# Fitting a nanobody to a bacterial PPC domain

How can a few protein loops grip a surface that mixes acidic, basic and nonpolar side chains? Polar groups give up water when they are buried and need new partners, while nonpolar groups need a close fit. A 118-residue nanobody faces this problem on the helices and strands of its target, a bacterial PPC domain-containing protein. Nothing here is measured: all structures and effects on binding are computed predictions.

Target sequence: MKFVRQENEIIMRIERGEKVVESIKELCITEKIEGGFFYGLGAVDWVEVAHYNVPNKKYRSQEFEQAFEVTNLTGSIGVFASEVVVHAHITLSDTEMNAFGGHVVEAIVSGTMEILLTPLSRLQKISDDSIGLKIFDL

Starting nanobody: QVQLQESGGGLVQPGGSLRLSCAASGSTRSINYMGWYRQVPGKERELVATISSGGDTDFADSARGRFTISRGNAKNTVYLQMNNLKPEDTAVYYCWSRGNDPFFPGTWGQGTQVTVSS

Co-folded model of the target and the binder:
Amino acid sequence: MKFVRQENEIIMRIERGEKVVESIKELCITEKIEGGFFYGLGAVDWVEVAHYNVPNKKYRSQEFEQAFEVTNLTGSIGVFASEVVVHAHITLSDTEMNAFGGHVVEAIVSGTMEILLTPLSRLQKISDDSIGLKIFDL
Amino acid sequence: QVQLQESGGGLVQPGGSLRLSCAASGSTRSINYMGWYRQVPGKERELVATISSGGDTDFADSARGRFTISRGNAKNTVYLQMNNLKPEDTAVYYCWSRGNDPFFPGTWGQGTQVTVSS
Repeated sequence: MKFVRQENEIIMRIERGEKVVESIKELCITEKIEGGFFYGLGAVDWVEVAHYNVPNKKYRSQEFEQAFEVTNLTGSIGVFASEVVVHAHITLSDTEMNAFGGHVVEAIVSGTMEILLTPLSRLQKISDDSIGLKIFDL
Repeated sequence: QVQLQESGGGLVQPGGSLRLSCAASGSTRSINYMGWYRQVPGKERELVATISSGGDTDFADSARGRFTISRGNAKNTVYLQMNNLKPEDTAVYYCWSRGNDPFFPGTWGQGTQVTVSS
């Protein structure tokens, strides 16, 4: 993966065969980013997508292995218990231009991924047991 | 689904050493963290050590300095080298794996017994 800083933002490129969520997390660890938001686009050929059922407090996930356009990747950066947390959702378009998406667990780049990341001050996350999620402590 | 298979547990005298191994199979592309937890009957599982795909390690205070953790070349195998073992290290040791998202539940192995007794 490659990146440059431009003003108050980071331009990131994830290379073919690299993992999307892992690469973003590693950038944040290396660059000491403990808060921020990002968005991007690109192409992947493998993805694990999930949906969270709030009443049951459970994820359901599925893997897809085929060519996809990533029409939107949006996410946030926070910290929970000293761990950098990447929270991302993805929208994918298949070869017939049908779109679907959800919470992205991981994806592997087939062409390129281009990401704009805006670093912020540390954003702490805490557990909310009523919904079973880690939320921003605002 | 990820499946985890542990090996290397057994009986050892105090001061001795054991090496635990764990191999992951199945849907391994989402794995980032692998590691070891242990459980004494009647107590909750506790962290022993973890290692990321990038090689970053984390150790419980009780393990730091005596145990080391490493990953195999394909990064789907994790090893725990346990040295200078003490009776307090007696437990079932579970292999564990997780992706990058800490909200996503991890996967556990079946466990392997480690017994340290004179």

Numbering runs sequentially along each chain, with no antibody scheme. Edits always refer to the nanobody, whose binding loops are CDR1, CDR2 and CDR3. Each variant is built from and compared with the working design, the best one so far.

## 1. R29S

In CDR1, Arg29 forms a salt bridge with the target's Glu65, packs against Trp46 and Ile108, and hydrogen-bonds through its backbone to Lys19. What does R29S do to complex formation?

Result: Complex formation is predicted to be disfavoured. Serine keeps the backbone bond and the Trp46 contact but loses Glu65 and Ile108, probably because it lacks both charge and reach. Arg29 stays.

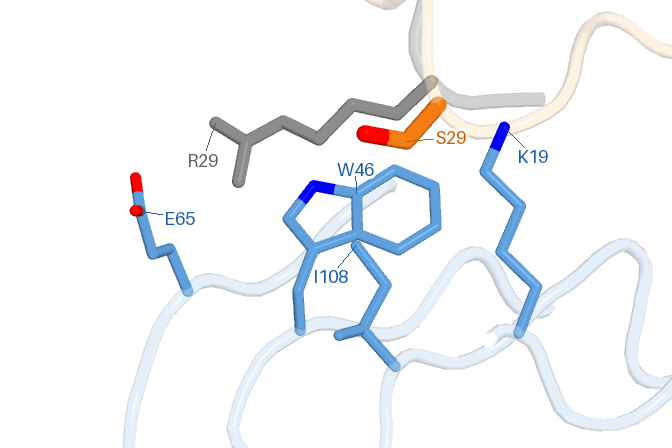
R29S near the target's Lys19, Trp46, Glu65 and Ile108, with the old side chain gray, the new one orange and target residues blue. These views use one predicted model apiece and draw its polar contacts as dashes; the discussion ignores those that don't recur across predictions.

## 2. R98S

Arg98 in CDR3 pairs with the target's Glu83 but also lies near the like charge of Lys25. Will the R98S variant bind worse?

Result: Yes, it is predicted to bind worse. Serine finds no lasting partner, and the binder's Asn100 loses its packing on the target's Val21. The salt bridge seems to be worth more than any repulsion costs, and Arg98 is retained.

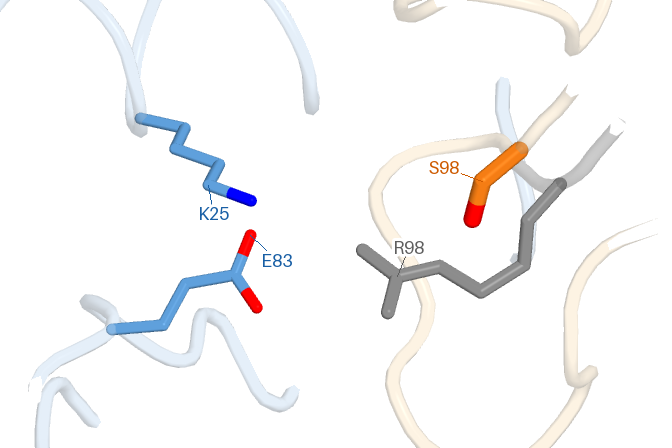
R98S beside the target's Lys25 and Glu83.

## 3. R29Y

R29Y puts an aromatic ring where arginine touches the target's Lys19, Trp46, Ile108 and Glu65. Is there any binding benefit?

Result: None; it is a predicted liability. Tyrosine preserves the backbone bond and both packing contacts, losing only the Glu65 salt bridge. This suggests that bulk cannot replace the positive charge, and the edit is dropped.

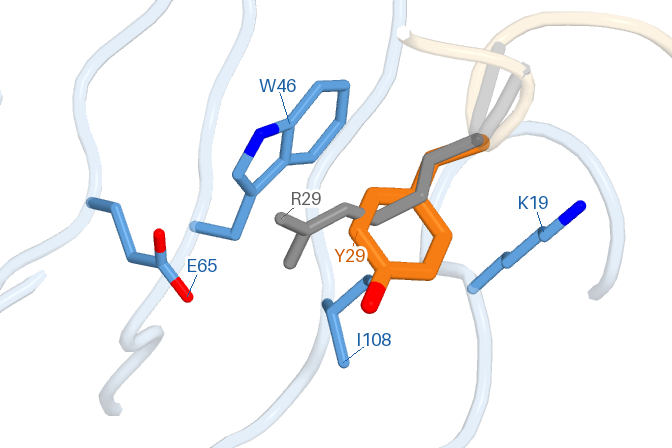
R29Y among the target's Lys19, Trp46, Glu65 and Ile108.

## 4. S53N

Ser53 in CDR2 hydrogen-bonds to Glu22, on a target helix. Is binding lower or higher after S53N?

Result: Higher, by prediction. Asparagine keeps the hydrogen bond and also packs against Glu22. Its longer amide side chain probably covers more surface while still satisfying the carboxylate. S53N enters the working design.

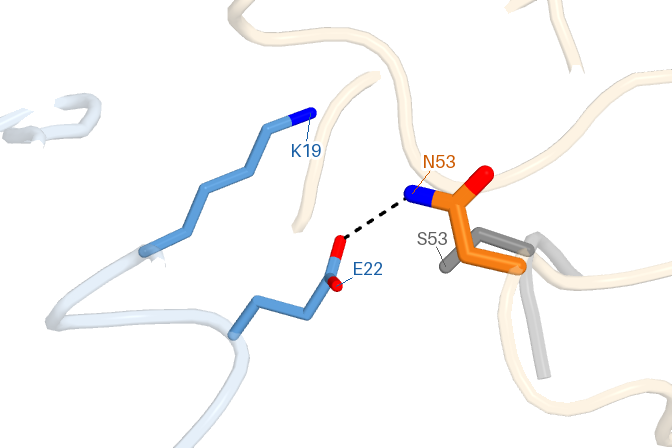
S53N near the target's Lys19 and Glu22.

## 5. P102L

Pro102 in CDR3 rests on the target's Glu83 and Val85. How does P102L affect complex formation?

Result: Complex formation is expected to be less favourable. Leucine keeps both contacts and adds the target's Lys134, while the binder's Phe103 gains Tyr59, His87 and His103 on the target. These gains do not explain the setback; proline's rigid ring may help hold the loop in shape. Pro102 stays.

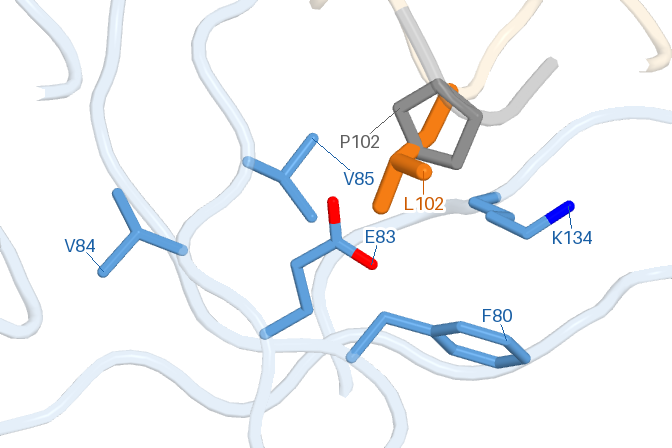
P102L near the target's Phe80, Glu83, Val84, Val85 and Lys134.

## 6. D56R

Asp56 in CDR2 has no stable contact with the target, and D56R reverses its charge. Will this variant bind worse?

Result: No, it is predicted to bind better. Arginine forms a salt bridge with the target's Glu26 and packs on Ile29, and the binder's Tyr33 gains packing on the target's Lys25. A long, positive side chain appears to suit this helix, where an acid sits near a nonpolar residue. D56R is carried forward.

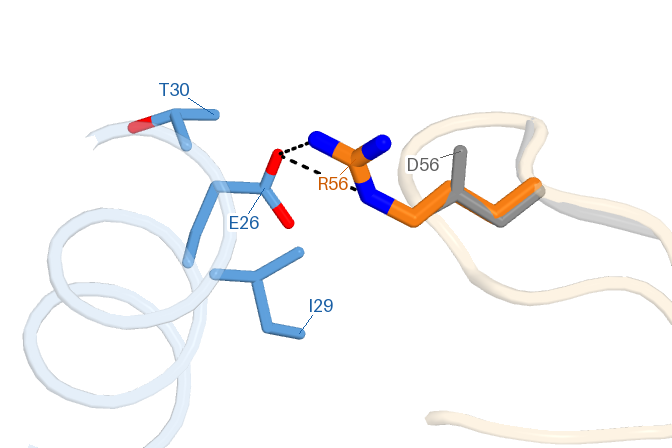
D56R beside the target's Glu26, Ile29 and Thr30.

## 7. N100D

Asn100 in CDR3 packs on the target's Val21 and Glu22, hydrogen-bonds to Glu106, and makes a backbone hydrogen bond to Lys25. Does N100D benefit binding?

Result: No, the prediction is weaker binding. Aspartate keeps the packing and the Lys25 bond, and adds Lys25 packing and a bond to the Glu22 backbone. However, it loses the Glu106 bond and puts negative charge near both glutamates, the likely penalty. The binder's Tyr33 also stops packing on the target's Lys25. Asn100 remains.

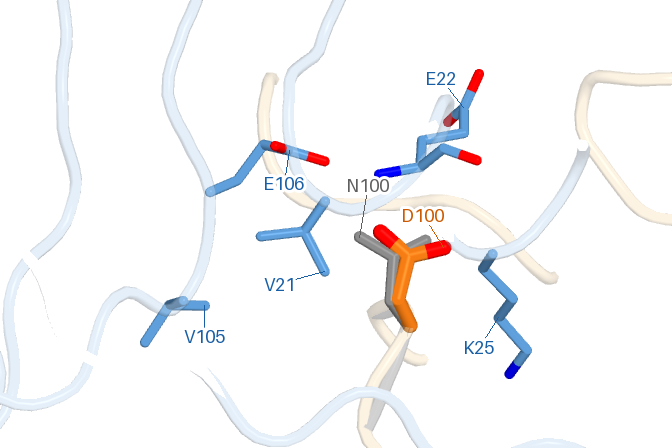
N100D among the target's Val21, Glu22, Lys25, Val105 and Glu106.

## 8. Y33F/N100D/P102R

Tyr33 in CDR1 hydrogen-bonds to and packs on the target's Lys25. Asn100 touches the target's Val21, Glu22, Lys25 and Glu106, and Pro102 lies on Glu83 and Val85. Is binding lower or higher after Y33F/N100D/P102R?

Result: Predicted binding is far lower. Phe33, lacking the hydroxyl, has no lasting contact. Asp100 pairs with the target's Lys25 but sits near Glu22 and Glu106, while Arg102 pairs with the target's Glu83 but approaches Lys134. The binder's Asn32 and Asn53 both let go of the target's Glu22. Repulsion and lost contacts plausibly outweigh the new salt bridges, though the blame cannot be apportioned. None of these edits is kept.

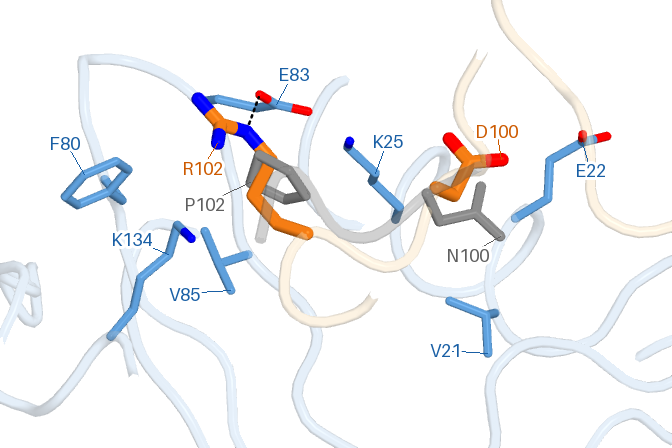
N100D and P102R near the target's Val21, Glu22, Lys25, Phe80, Glu83, Val85 and Lys134.

## 9. N32K

Asn32 in CDR1 packs against the target's Glu22. What does N32K do to complex formation?

Result: Complex formation is predicted to be strongly disfavoured. Lysine forms salt bridges with the target's Glu22 and Glu26, and CDR3 gains some contacts. Yet the binder's Arg29, Tyr33 and Asn53 lose their packing on the target's Ile108, Lys25 and Glu22, respectively. Accommodating lysine may disturb its neighbours more than the charge pairs repay. Asn32 stays.

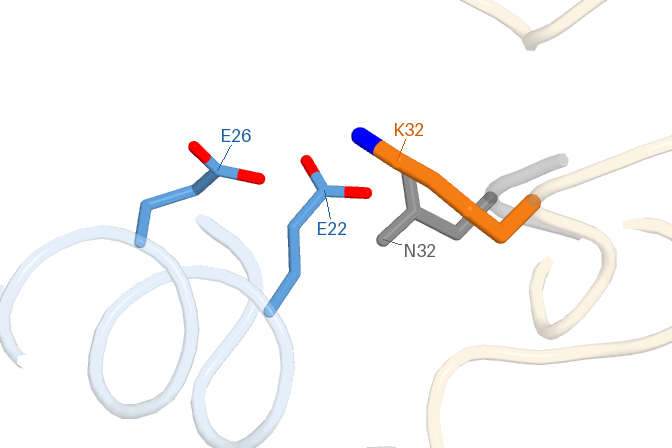
N32K beside the target's Glu22 and Glu26.

## 10. Y33W

Y33W enlarges the ring of Tyr33, which packs on and hydrogen-bonds to the target's Lys25. Will the variant bind worse?

Result: Yes, the modelled binding is worse. Tryptophan makes no steady contact, and the binder's Phe103 loses the target's Val85. Phenylalanine also loses touch from position 33, so tyrosine's hydroxyl may be what engages the lysine. Tyr33 is retained.

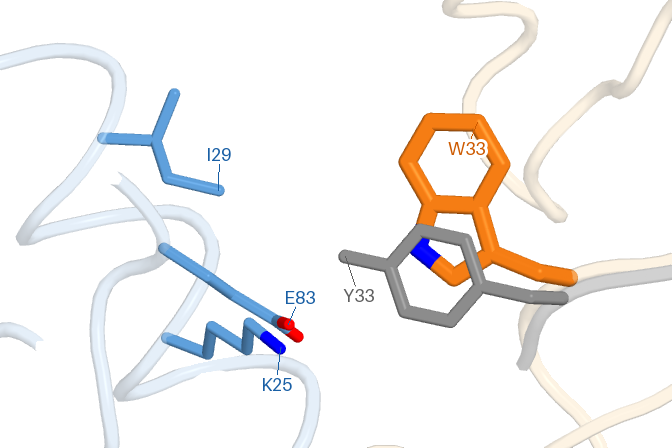
Y33W near the target's Lys25, Ile29 and Glu83.

## 11. G54A/D101N/F103W

Gly54 in CDR2 has no steady partner. In CDR3, Asp101 grazes the target's Val85 and His103, while Phe103 packs on Phe80, Val85 and Lys134. Is there any binding benefit from G54A/D101N/F103W?

Result: Yes, a predicted benefit. Ala54 only brushes the target's Glu26. Asn101 packs on the target's Val85 and Val86, and Trp103 spreads across Tyr59, Val85, Val86, His87, His103, Lys125 and Lys134. Both hydrogen-bond to the Val86 backbone. The binder's Pro102 shifts from the target's Glu83 to Lys134.

The amide and indole offer hydrogen-bond donors that the old side chains lack, and the larger ring covers more surface. This may explain the gain, but no edit can be credited alone. All three join the working design.

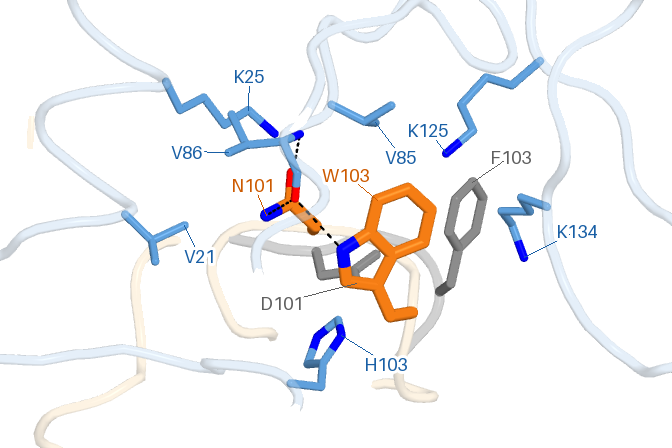
F103W and D101N near the target's Val21, Lys25, Val85, Val86, His103, Lys125 and Lys134.

## 12. N100G

N100G removes the side chain that packs on the target's Val21 and Glu22 and bonds to Glu106. Is binding lower or higher?

Result: Lower, according to the prediction. Only the backbone bond to the target's Lys25 survives at this position. The binder's Asn101 also loses its packing on the target's Val86, and Trp103 loses its bond to that residue. Asparagine may both grip the target and steady the loop, and it stays.

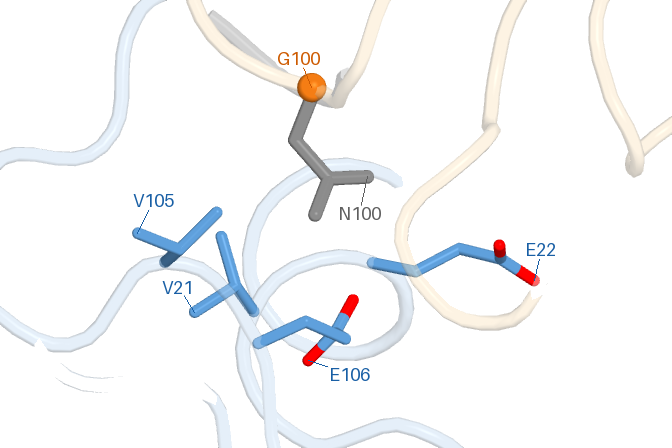
N100G near the target's Val21, Glu22, Val105 and Glu106.

## 13. S30A

Ser30 in CDR1 hydrogen-bonds to the target's Glu48. How does S30A affect complex formation?

Result: It is predicted to leave complex formation about the same. Alanine gives up the bond and only lightly touches the target's Trp46, Glu48, Val105 and Glu106. The bond may be worth little more than one to water. The working design keeps Ser30.

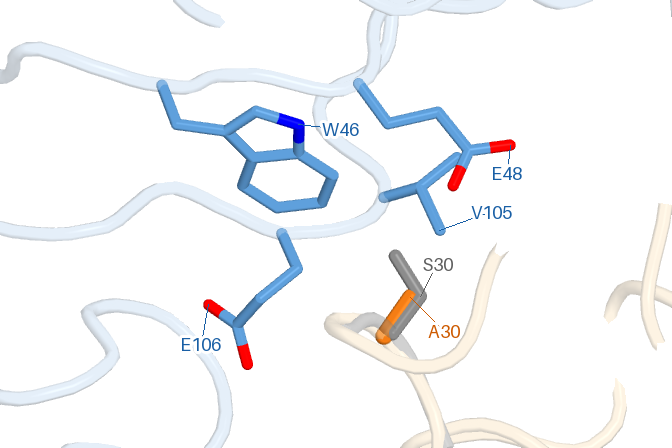
S30A among the target's Trp46, Glu48, Val105 and Glu106.

## 14. N32H

N32H places an imidazole ring where Asn32 rests on the target's Glu22. Will this variant bind worse?

Result: Yes, weaker binding is expected. Histidine still packs on Glu22, and the binder's Tyr33 regains its bond to the target's Lys25. However, Asn101 and Pro102 in CDR3 lose the target's Val86 and Lys134, respectively. As with lysine, a larger residue here seems to unsettle other contacts. The edit is dropped.

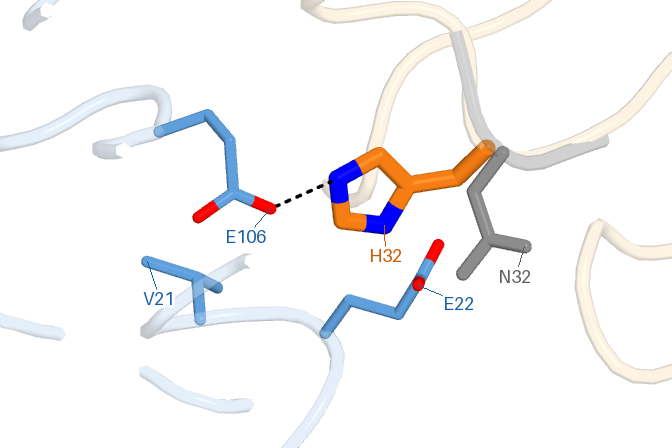
N32H near the target's Val21, Glu22 and Glu106.

## 15. N32P/N100G/W103N

Asn32 and Asn100 both contact the target's Glu22, with Asn100 also reaching Val21, Lys25 and Glu106. Trp103 covers the patch around the target's Val86. Does N32P/N100G/W103N benefit binding?

Result: No, it is a large predicted liability. The modelled complex has no reliable arrangement, so new contacts cannot be described. Removing the broad ring and the Asn100 side chain while constraining CDR1 with proline could all contribute. The working design is unchanged.

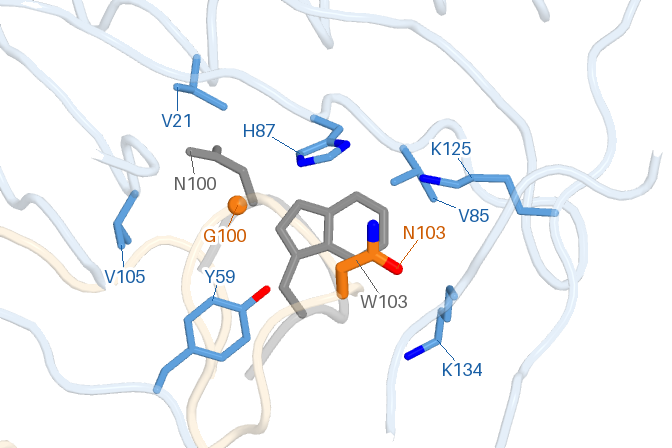
W103N and N100G with the target's Val21, Tyr59, Val85, His87, Val105, Lys125 and Lys134.

## 16. R29F/Y33W/R56F

Arg29 and Arg56 pair with the target's Glu65 and Glu26, respectively, and each also packs on nonpolar residues. Tyr33 now only grazes the target's Lys25, Ile29 and Glu83. Is binding lower or higher after R29F/Y33W/R56F?

Result: Much lower, by prediction. Both phenylalanines keep the arginines' packing, but both salt bridges vanish. Trp33 finds no steady partner, and the binder's Trp103 loses the target's Lys125. The missing charges are a likely cause, although Y33W is also unfavourable alone. All three edits are discarded.

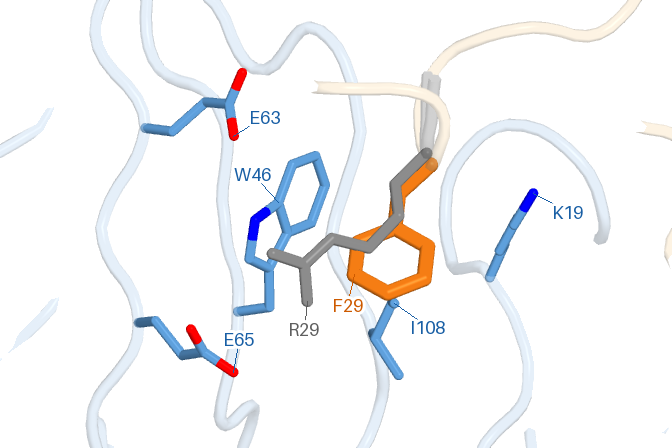
R29F near the target's Lys19, Trp46, Glu63, Glu65 and Ile108.

## 17. R56I

Arg56 pairs with the target's Glu26 and lies against Ile29. What does R56I do to complex formation?

Result: Complex formation is predicted to suffer. Isoleucine loses the salt bridge and scarcely reaches Ile29, and the binder's Trp103 loses the target's Lys125. This position appears to need length and positive charge together, so Arg56 stays.

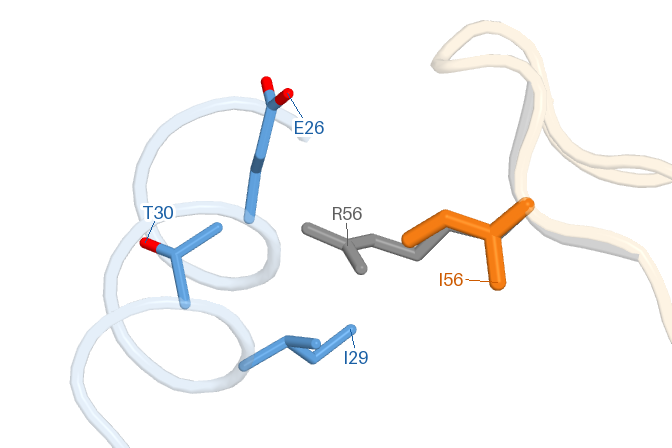
R56I beside the target's Glu26, Ile29 and Thr30.

## What this target wants from a binder

The best design overall is variant 11, carrying S53N/G54A/D56R/D101N/F103W. It is predicted to bind far better than the starting nanobody, and its interface is modelled with confidence.

Final nanobody: QVQLQESGGGLVQPGGSLRLSCAASGSTRSINYMGWYRQVPGKERELVATISNAGRTDFADSARGRFTISRGNAKNTVYLQMNNLKPEDTAVYYCWSRGNNPWFPGTWGQGTQVTVSS

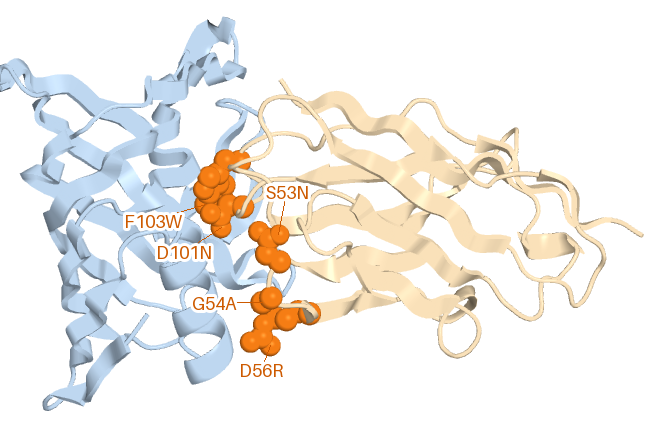
The whole final complex, with the target pale blue, the binder pale orange and side chains that differ from the start as orange spheres.

The predictions favour arginines at binder positions 29, 56 and 98, paired with the target's Glu65, Glu26 and Glu83. Around the target's Glu22, they favour neutral asparagines at binder positions 32, 53 and 100. They also prefer tyrosine at 33 and proline at 102, whereas position 30 tolerates alanine.

Along the target's strands, the favoured combination, tested together with G54A, is an amide at binder position 101 and a broad indole at 103, both bonding to the target's Val86 backbone. The binder's Phe104, never varied, packs on the target's Ala50, Tyr59, His103 and Val105.

The predictions argue against trading the arginines for uncharged residues, putting an acid or glycine at 100, or enlarging 32 or 33. An added contact or salt bridge is no guarantee of better predicted binding, so weigh each against what the rest of the interface gives up.